# Fitting a minibinder to a Eurybiavirus DUF1825 protein

How can a small protein cover an oily surface while satisfying the polar groups scattered through it? That is the problem posed by this largely helical site on a DUF1825 domain-containing protein from Eurybiavirus, where methionines, leucines and aromatic rings lie among glutamines, asparagines and lysines.

Target sequence, possibly one domain of the protein: MKFFQSEVVQQELHQMQELYMDINKMGLMLSLDQKKEQLQKMMRLIEIQQTMYMRVSLSEDPEAKKLVDQVKNAAAMLGMPKEEIGPQFYDKLKENVRKMMKELPE

Starting binder, 78 residues: MSKEIALMFLMDILNMITSEVSSSKDKKKLKKAEKKIEKLYDIVKKFESNDDPELKEQAKYFLNYAKEVLDVLKKRIK

In silico complex, binder last:
């Protein structure tokens, strides 16, 4: 019932928000070193988000269920199958970011 | 609280779309990505009208970042 009042959930949200804001403030016009830093922050953010998604998905709290429904409905509006949003989504996202990191010139 | 977390998950979707086309030269693939990001932009725009100042700021950064992605995609499609 009180998923969003959990101290762990609140702490993870604050960590995600900090990384999210850092990544977005950096933008897209980055030096090579800055892009490497941004992708590292993205990887860290994705790892926390994967954990948060699992917590939200396993919760019986009606508000947590509404959140998952909102995200899946948004994905459906974009033409993505609702079943694509799940643990495999985050594994693929991490794989894509790792590939982007390897494609950066040294 | 729940809306802030929903925005974080929507950012994951933006990053997935972006990463799928990051090195693509296929203009059809790039146009599909552009349309998806435009729809996502409109969804997140509704969060910006919320009275919660932290949610508004978070949405503003999302929208600014998505706009930059769209500008890059438009150049690559041309």
């Amino acid at each position: 019932m009180k998923f969003f009042q959990s101290e762990v959930v609140q702490q993870e949200l604050h960590q995600m928000q900090e990384l999210y804001m850092d990544i977005n403030k950096m933008g897209l016009m980055l030096s090579l070193d800055q892009k490497k830093e941004q992708l590292q922050k993205m990887m860290r953010l994705i790892e926390i988000q994967q954990t948060m998604y699992m917590r939200v998905s396993l919760s019986e709290d009606p508000e947590a269920k509404k959140l998952v429904d909102q995200v899946k409905n948004a994905a459906a509006m974009l033409g993505m199958p609702k079943e694509e949003i799940g643990p495999q989504f985050y594994d693929k996202l991490k794989e894509n970011v790792r590939k982007m990191m390897k494609e950066l010139p040294e | 609280m729940s809306k802030e977390i929903a925005l974080m998950f929507l950012m994951d979707i933006l990053n997935m779309i972006t990463s799928e086309v990051s090195s693509s030269k296929d203009k059809k693939k790039l146009k599909k990505a552009e349309k998806k990001i435009e729809k996502l932009y409109d969804i997140v725009k509704k969060f910006e009208s919320n009275d919660d100042p932290e949610l508004k700021e978070q949405a503003k950064y999302f929208l600014n970042y998505a706009k930059e992605v769209l500008d890059v995609l438009k150049k690559r499609i041309k």

All structures and binding outcomes here are computed, and none has been measured. Each candidate is made from the running best and compared with it, and changes are always to the binder.

## Helix 1 and its neighbours

Q: Binder S19, in helix 1, hydrogen-bonds to target N96. What does S19T do?

A: It is predicted to be advantageous and joins the running best. Threonine keeps the hydrogen bond and also reaches target M100. Its extra methyl group probably adds nonpolar contact without sacrificing the hydroxyl.

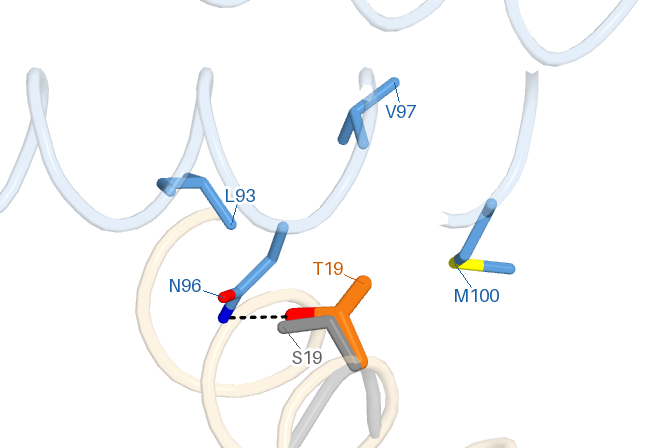
S19T near target N96 and M100, with the old side chain gray, the new one orange and target residues blue. Throughout, dashed lines are the polar contacts of just the one model drawn; only those that persist from model to model count as bonds in the text.

Q: Binder M1 touches target F4, Q10 and L13; binder M16 meets F89, K92 and L93; L40 meets L78; and Q58 hydrogen-bonds to Q17 and Y20. How does M1L, M16Y, L40M, Q58M fare?

A: The calculation strongly disfavors it. Binder Y16 retains only target F89, L1 loses Q10, and M58 cannot make the Q17 hydrogen bond. A rigid ring may fit poorly where methionine lay, but the changes are not tested separately.

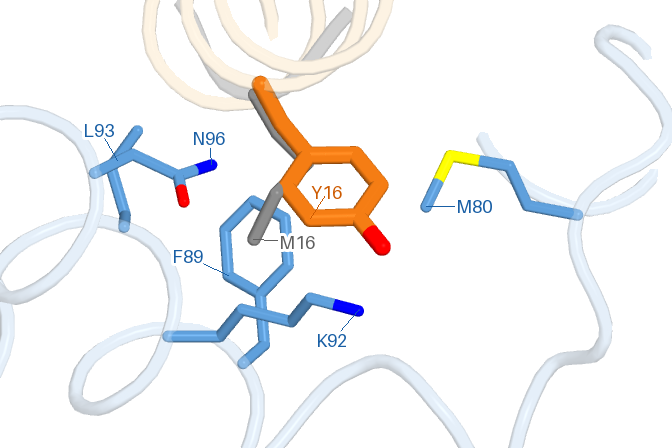
M16Y beside target F89, K92 and L93.

Q: Binder S2 touches target F4, M8 lies along target M16, Q17 and Y20, I13 meets A75 and I85, and Y65 covers N24, G27 and L28. What about S2N, M8R, I13F, Y65F?

A: This set is predicted to be very damaging. Binder F13 spreads from target V71 to F89, and N2 and R8 form new hydrogen bonds. However, R8 leaves target Y20 and F65 leaves N24. No single culprit emerges, but new contacts evidently need not mean a better fit.

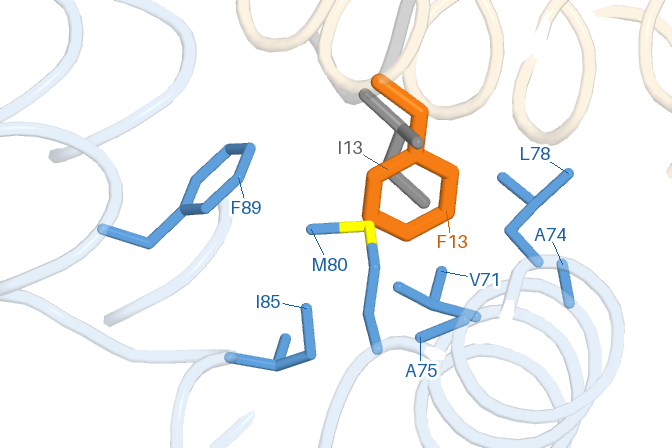
I13F among target V71, A75, L78, I85 and F89.

Q: Binder M11, in helix 1, rests against target Y20. What follows from M11F?

A: The calculation favors it, and F11 is carried forward. The ring keeps target Y20 and adds I23, N24 and L45, while binder Y61 and Y65 gain contacts nearby. It probably fills a mostly nonpolar space that methionine left open.

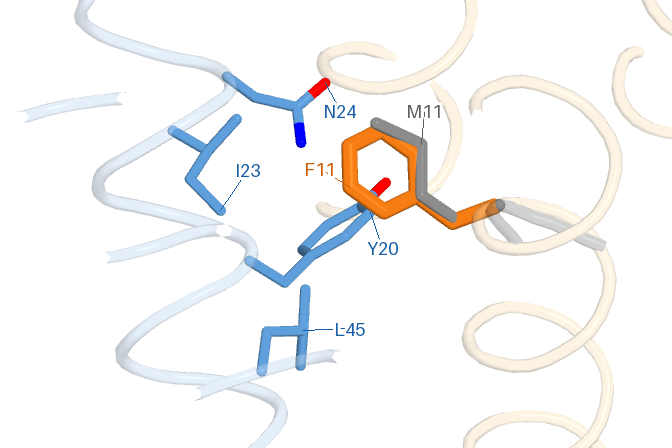
M11F with target Y20, I23, N24 and L45.

Q: Binder L10 grazes target A74, D12 hydrogen-bonds to Q49 and Y90, E20 pairs with K92 and N96, and I43 touches A74 and M77. How does L10V, D12E, E20Q, I43V compare?

A: It is heavily disfavored by the calculation. Binder E12 loses its hydrogen bonds, Q20 lets go of the target, and V43 only brushes target M77. The polar losses may matter, though this candidate cannot apportion the cost.

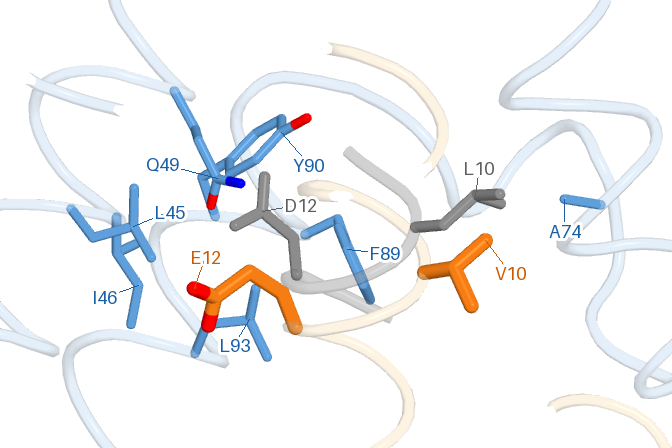
D12E and L10V, with target Q49, A74, F89 and Y90.

## Helix 3 and the helix 1 residues opposite

Q: Binder E54, in helix 3, just reaches target Q17. What is the effect of E54A?

A: It is predicted to be tolerated, without gain, so E54 stays. Alanine has no lasting target contact, and binder Q58 slips from target Q17. These peripheral contacts seem to contribute little.

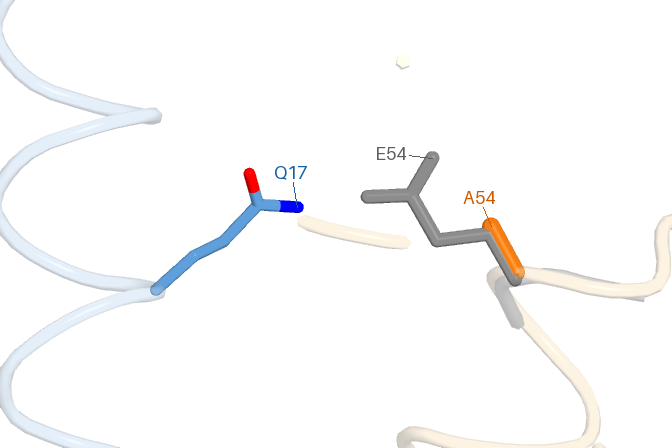
E54A near target Q17.

Q: Binder F62 sits against target Y20, with a hydrogen bond involving the backbone. What happens with F62P?

A: A large loss of binding is predicted. Proline still touches target Y20, but the hydrogen bond disappears. Proline lacks both the aromatic ring and a backbone NH, so it probably weakens this contact and distorts helix 3.

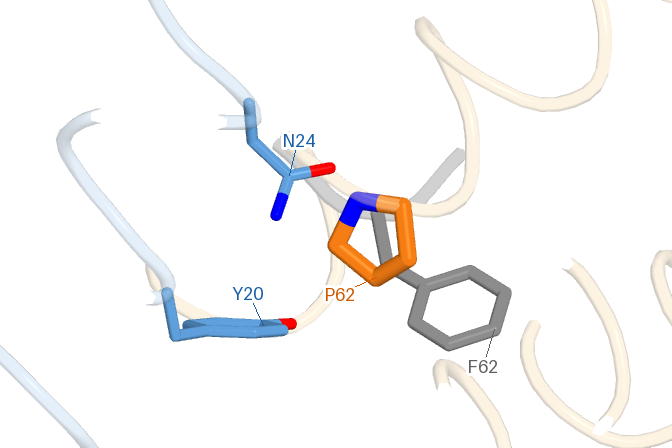
F62P beside target Y20 and N24.

Q: Binder A6 lightly touches target L67 and V71, D12 bonds to Q49 and Y90, F62 meets Y20, and Y65 spans I23 to L28. How does A6L, D12E, F62I, Y65F do?

A: The combination is predicted to be severely damaging. Binder L6 settles against target Q70 and V71, but E12 and I62 lose their hydrogen bonds and F65 keeps only L28. Any benefit from one change could be hidden by the others.

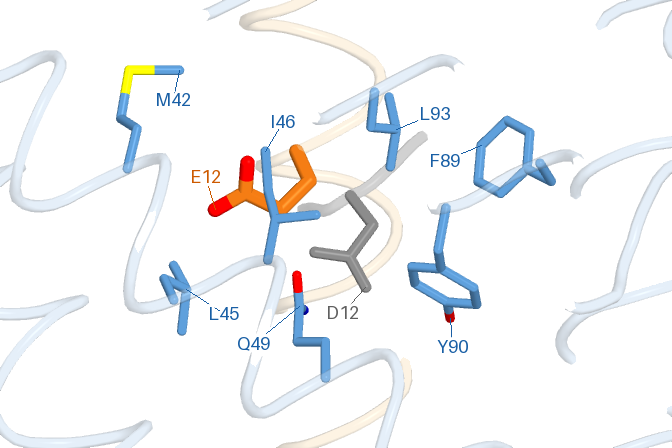
D12E with target L45, Q49, F89 and Y90.

## The core of helix 1

Q: Binder I5 and F9 share a patch around target M52 and L67, F11 lies between Y20 and L45, and D12 bonds to Q49 and Y90. What comes of I5F, F9L, F11I, D12S?

A: The calculation disfavors it by a wide margin. Binder F5 leaves target F4 and L13, L9 shifts toward F89 and Y90, I11 keeps only Y20, and S12 bonds only to Q49. Helix 1 appears to sit differently, suggesting that shape matters here as well as oiliness.

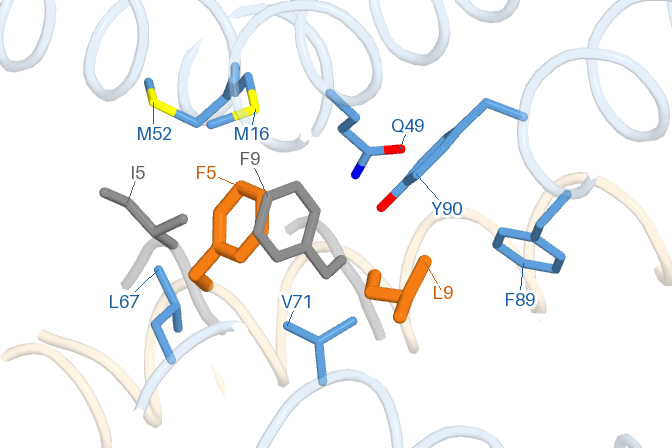
I5F and F9L among target M52, L67, V71, F89 and Y90.

Q: Binder M16 stretches across target F89, K92 and L93. What does M16I do?

A: This lone change is predicted to be highly damaging. Isoleucine loses target K92, and binder F9 pulls away from M52 and V56. A long, flexible, unbranched chain probably suits this spot, which would also fit the earlier result with tyrosine.

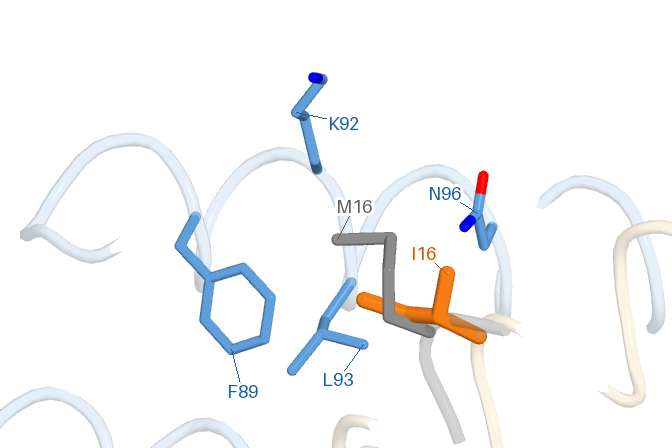
M16I beside target F89, K92 and L93.

## The rim of the interface

Q: Binder K67, in helix 3, makes no persistent contact with the target. What about K67Q?

A: The calculation is essentially indifferent, and K67 remains. Glutamine does not engage the target either, so the charge here seems unimportant.

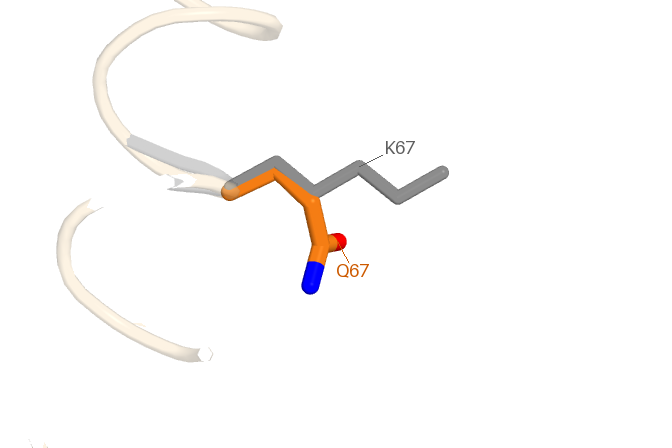
K67Q, with no target residue near enough to be drawn.

Q: Binder L7 skims target Y20, loop residue S22 touches M100, I43 meets A74 and M77, and F62 rests on Y20. How does L7V, S22Y, I43V, F62I fare?

A: It is sharply disfavored by the calculation. Binder V7 and Y22 keep the same partners, V43 loses target A74, and I62 again lacks the Y20 hydrogen bond. Every candidate replacing F62 has scored poorly, which makes that change a suspect without isolating it.

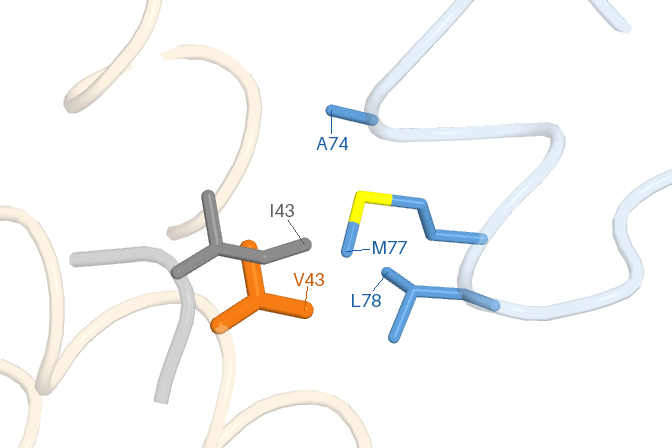
I43V near target A74, M77 and L78.

Q: Binder E57, in helix 3, has only a glancing contact with target M21. What follows from E57L?

A: It is predicted to be tolerated but no better, and is not kept. Leucine also merely brushes target M21, probably too distant for its oiliness to count.

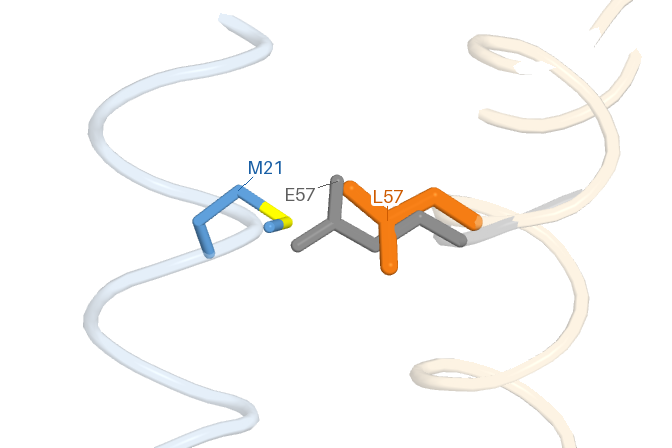
E57L near target M21.

## Polar contacts across the site

Q: Binder D12 hydrogen-bonds to target Q49 and Y90 and touches F89. What does D12E do alone?

A: The predicted damage is large. Glutamate touches target I46, Q49 and L93 but makes neither hydrogen bond. The charge is unchanged, so the extra methylene probably pushes the carboxylate past its partners into oily surroundings. This could suffice to explain the earlier candidates carrying D12E.

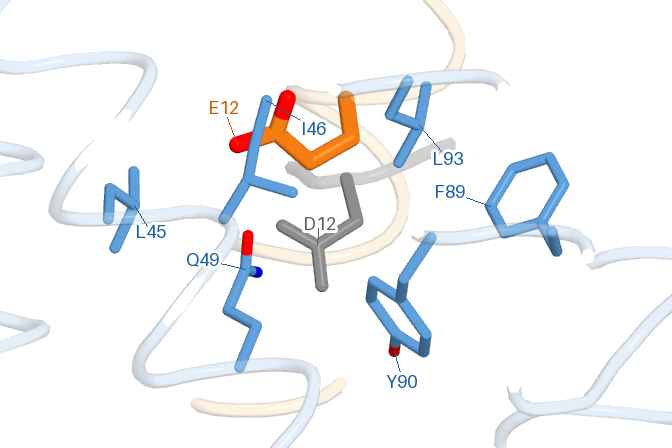
D12E with target I46, Q49, Y90 and L93.

Q: Binder E20, late in helix 1, forms a salt bridge with target K92 and a hydrogen bond to N96. What is the effect of E20T?

A: The calculation finds little difference, and E20 is retained. Threonine keeps the bond to target N96 but gives up the salt bridge. That ion pair may be worth little because water competes for both charges.

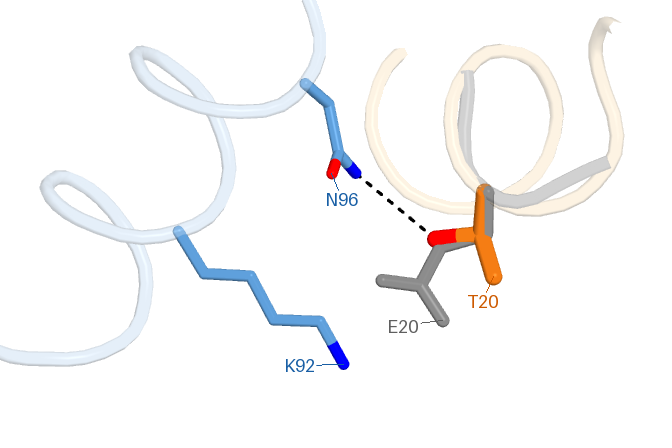
E20T beside target K92 and N96.

Q: Binder E68, in helix 3, touches target loop residue L28 and hydrogen-bonds to its backbone. How does E68Y compare?

A: It is predicted to be damaging. Tyrosine still touches target L28 but loses the hydrogen bond, and binder F11 loses I23 and N24. The bulky ring may unseat this edge of the binder.

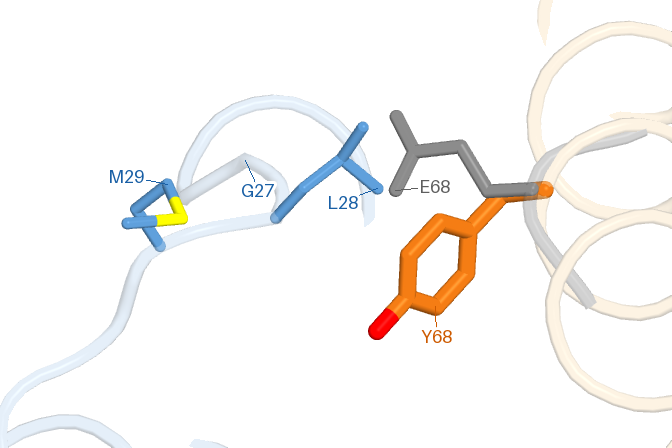
E68Y at target G27, L28 and M29.

## Early helix 1 and late helix 3

Q: Binder S2 touches target F4, A6 grazes L67 and V71, E68 bonds to the L28 backbone, and V69 touches L28. What comes of S2A, A6L, E68Q, V69H?

A: The calculation favors the set, which becomes the running best. Binder L6 now lies against target L67, Q70 and V71, Q68 preserves the backbone bond, and A2 and H69 keep their partners. Binder E20 loses its bond to N96. Fuller packing at position 6 is a plausible reason, but credit belongs to the group.

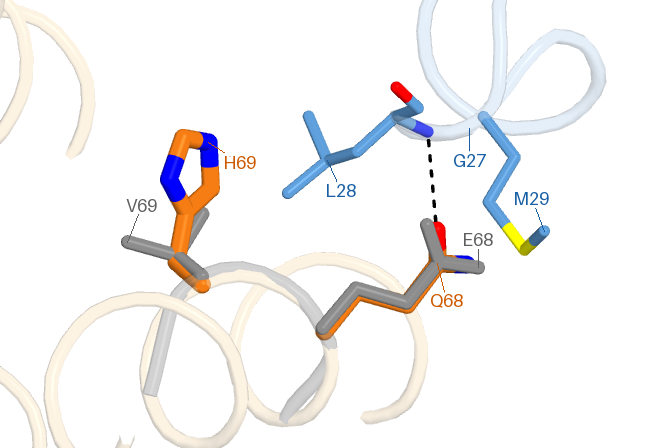
E68Q and V69H at target G27, L28 and M29.

Q: Binder M8 lies along target M16, Q17 and Y20, with a backbone hydrogen bond to Q49. What happens with M8D?

A: It is disfavored by the calculation. Aspartate keeps target M16 and the Q49 bond but loses Q17 and Y20, and binder F62 loses its Y20 hydrogen bond. A short, charged side chain probably cannot cover the surface that methionine did.

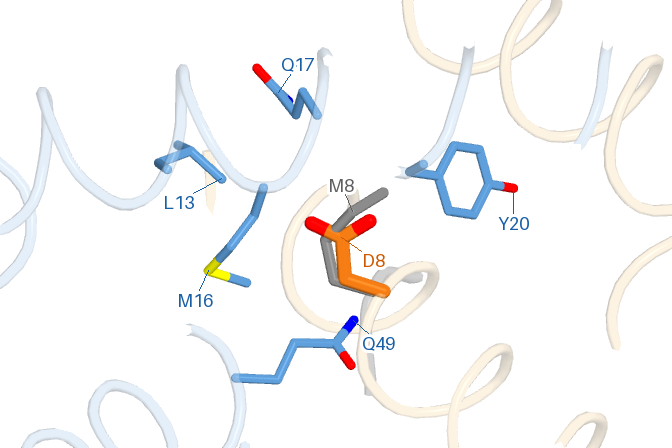
M8D among target M16, Q17, Y20 and Q49.

Q: Binder L6 contacts target L67, Q70 and V71. What does L6M do?

A: It is predicted to be tolerated, with no real change, so L6 stays. Methionine meets the same residues, suggesting that either nonpolar shape fits.

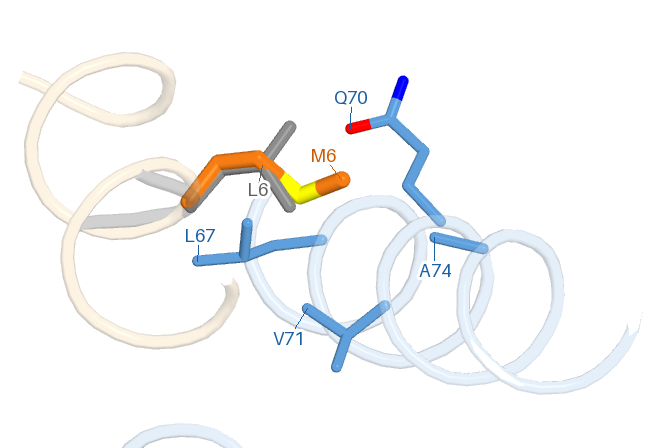
L6M with target L67, Q70 and V71.

## What this target wants

The best design overall carries S2A, A6L, M11F, S19T, E68Q and V69H. The calculation favors it greatly over the start and models its interface with confidence.

Final binder: MAKEILLMFLFDILNMITTEVSSSKDKKKLKKAEKKIEKLYDIVKKFESNDDPELKEQAKYFLNYAKQHLDVLKKRIK

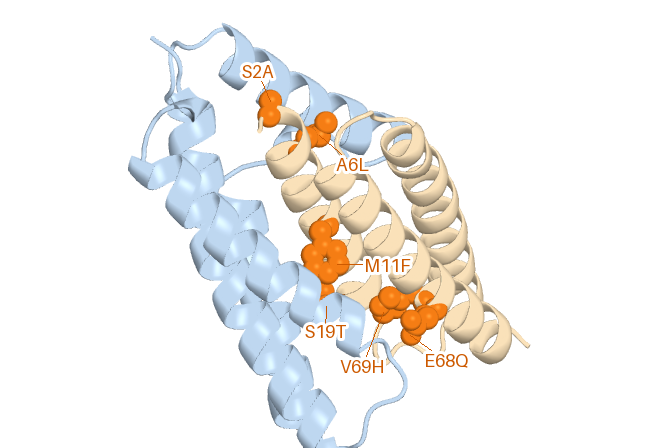
The final complex, with the target pale blue, the binder pale orange and side chains that differ from the start as orange spheres.

The predictions favor an interface carried by binder helix 1. They call for aspartate at position 12 to bond with target Q49 and Y90, phenylalanine at 11 to reach from Y20 to L45, methionines at 8 and 16, and threonine at 19 against N96 and M100. Binder I5 and F9 cover the oily patch around target M52 and L67, with leucine or methionine at 6 alongside, although the support for these comes largely from combined changes.

In helix 3, the predictions favor keeping F62 against target Y20 and a side chain at 68, glutamate or glutamine, that bonds to the L28 backbone. Binder positions 20, 54, 57 and 67 accept the single changes tried.

The predictions disfavor lengthening binder D12, branching at 16, aspartate at 8, proline at 62 and tyrosine at 68. Overall, they reward added nonpolar contact where there is room, provided the closely fitted hydrogen bonds survive.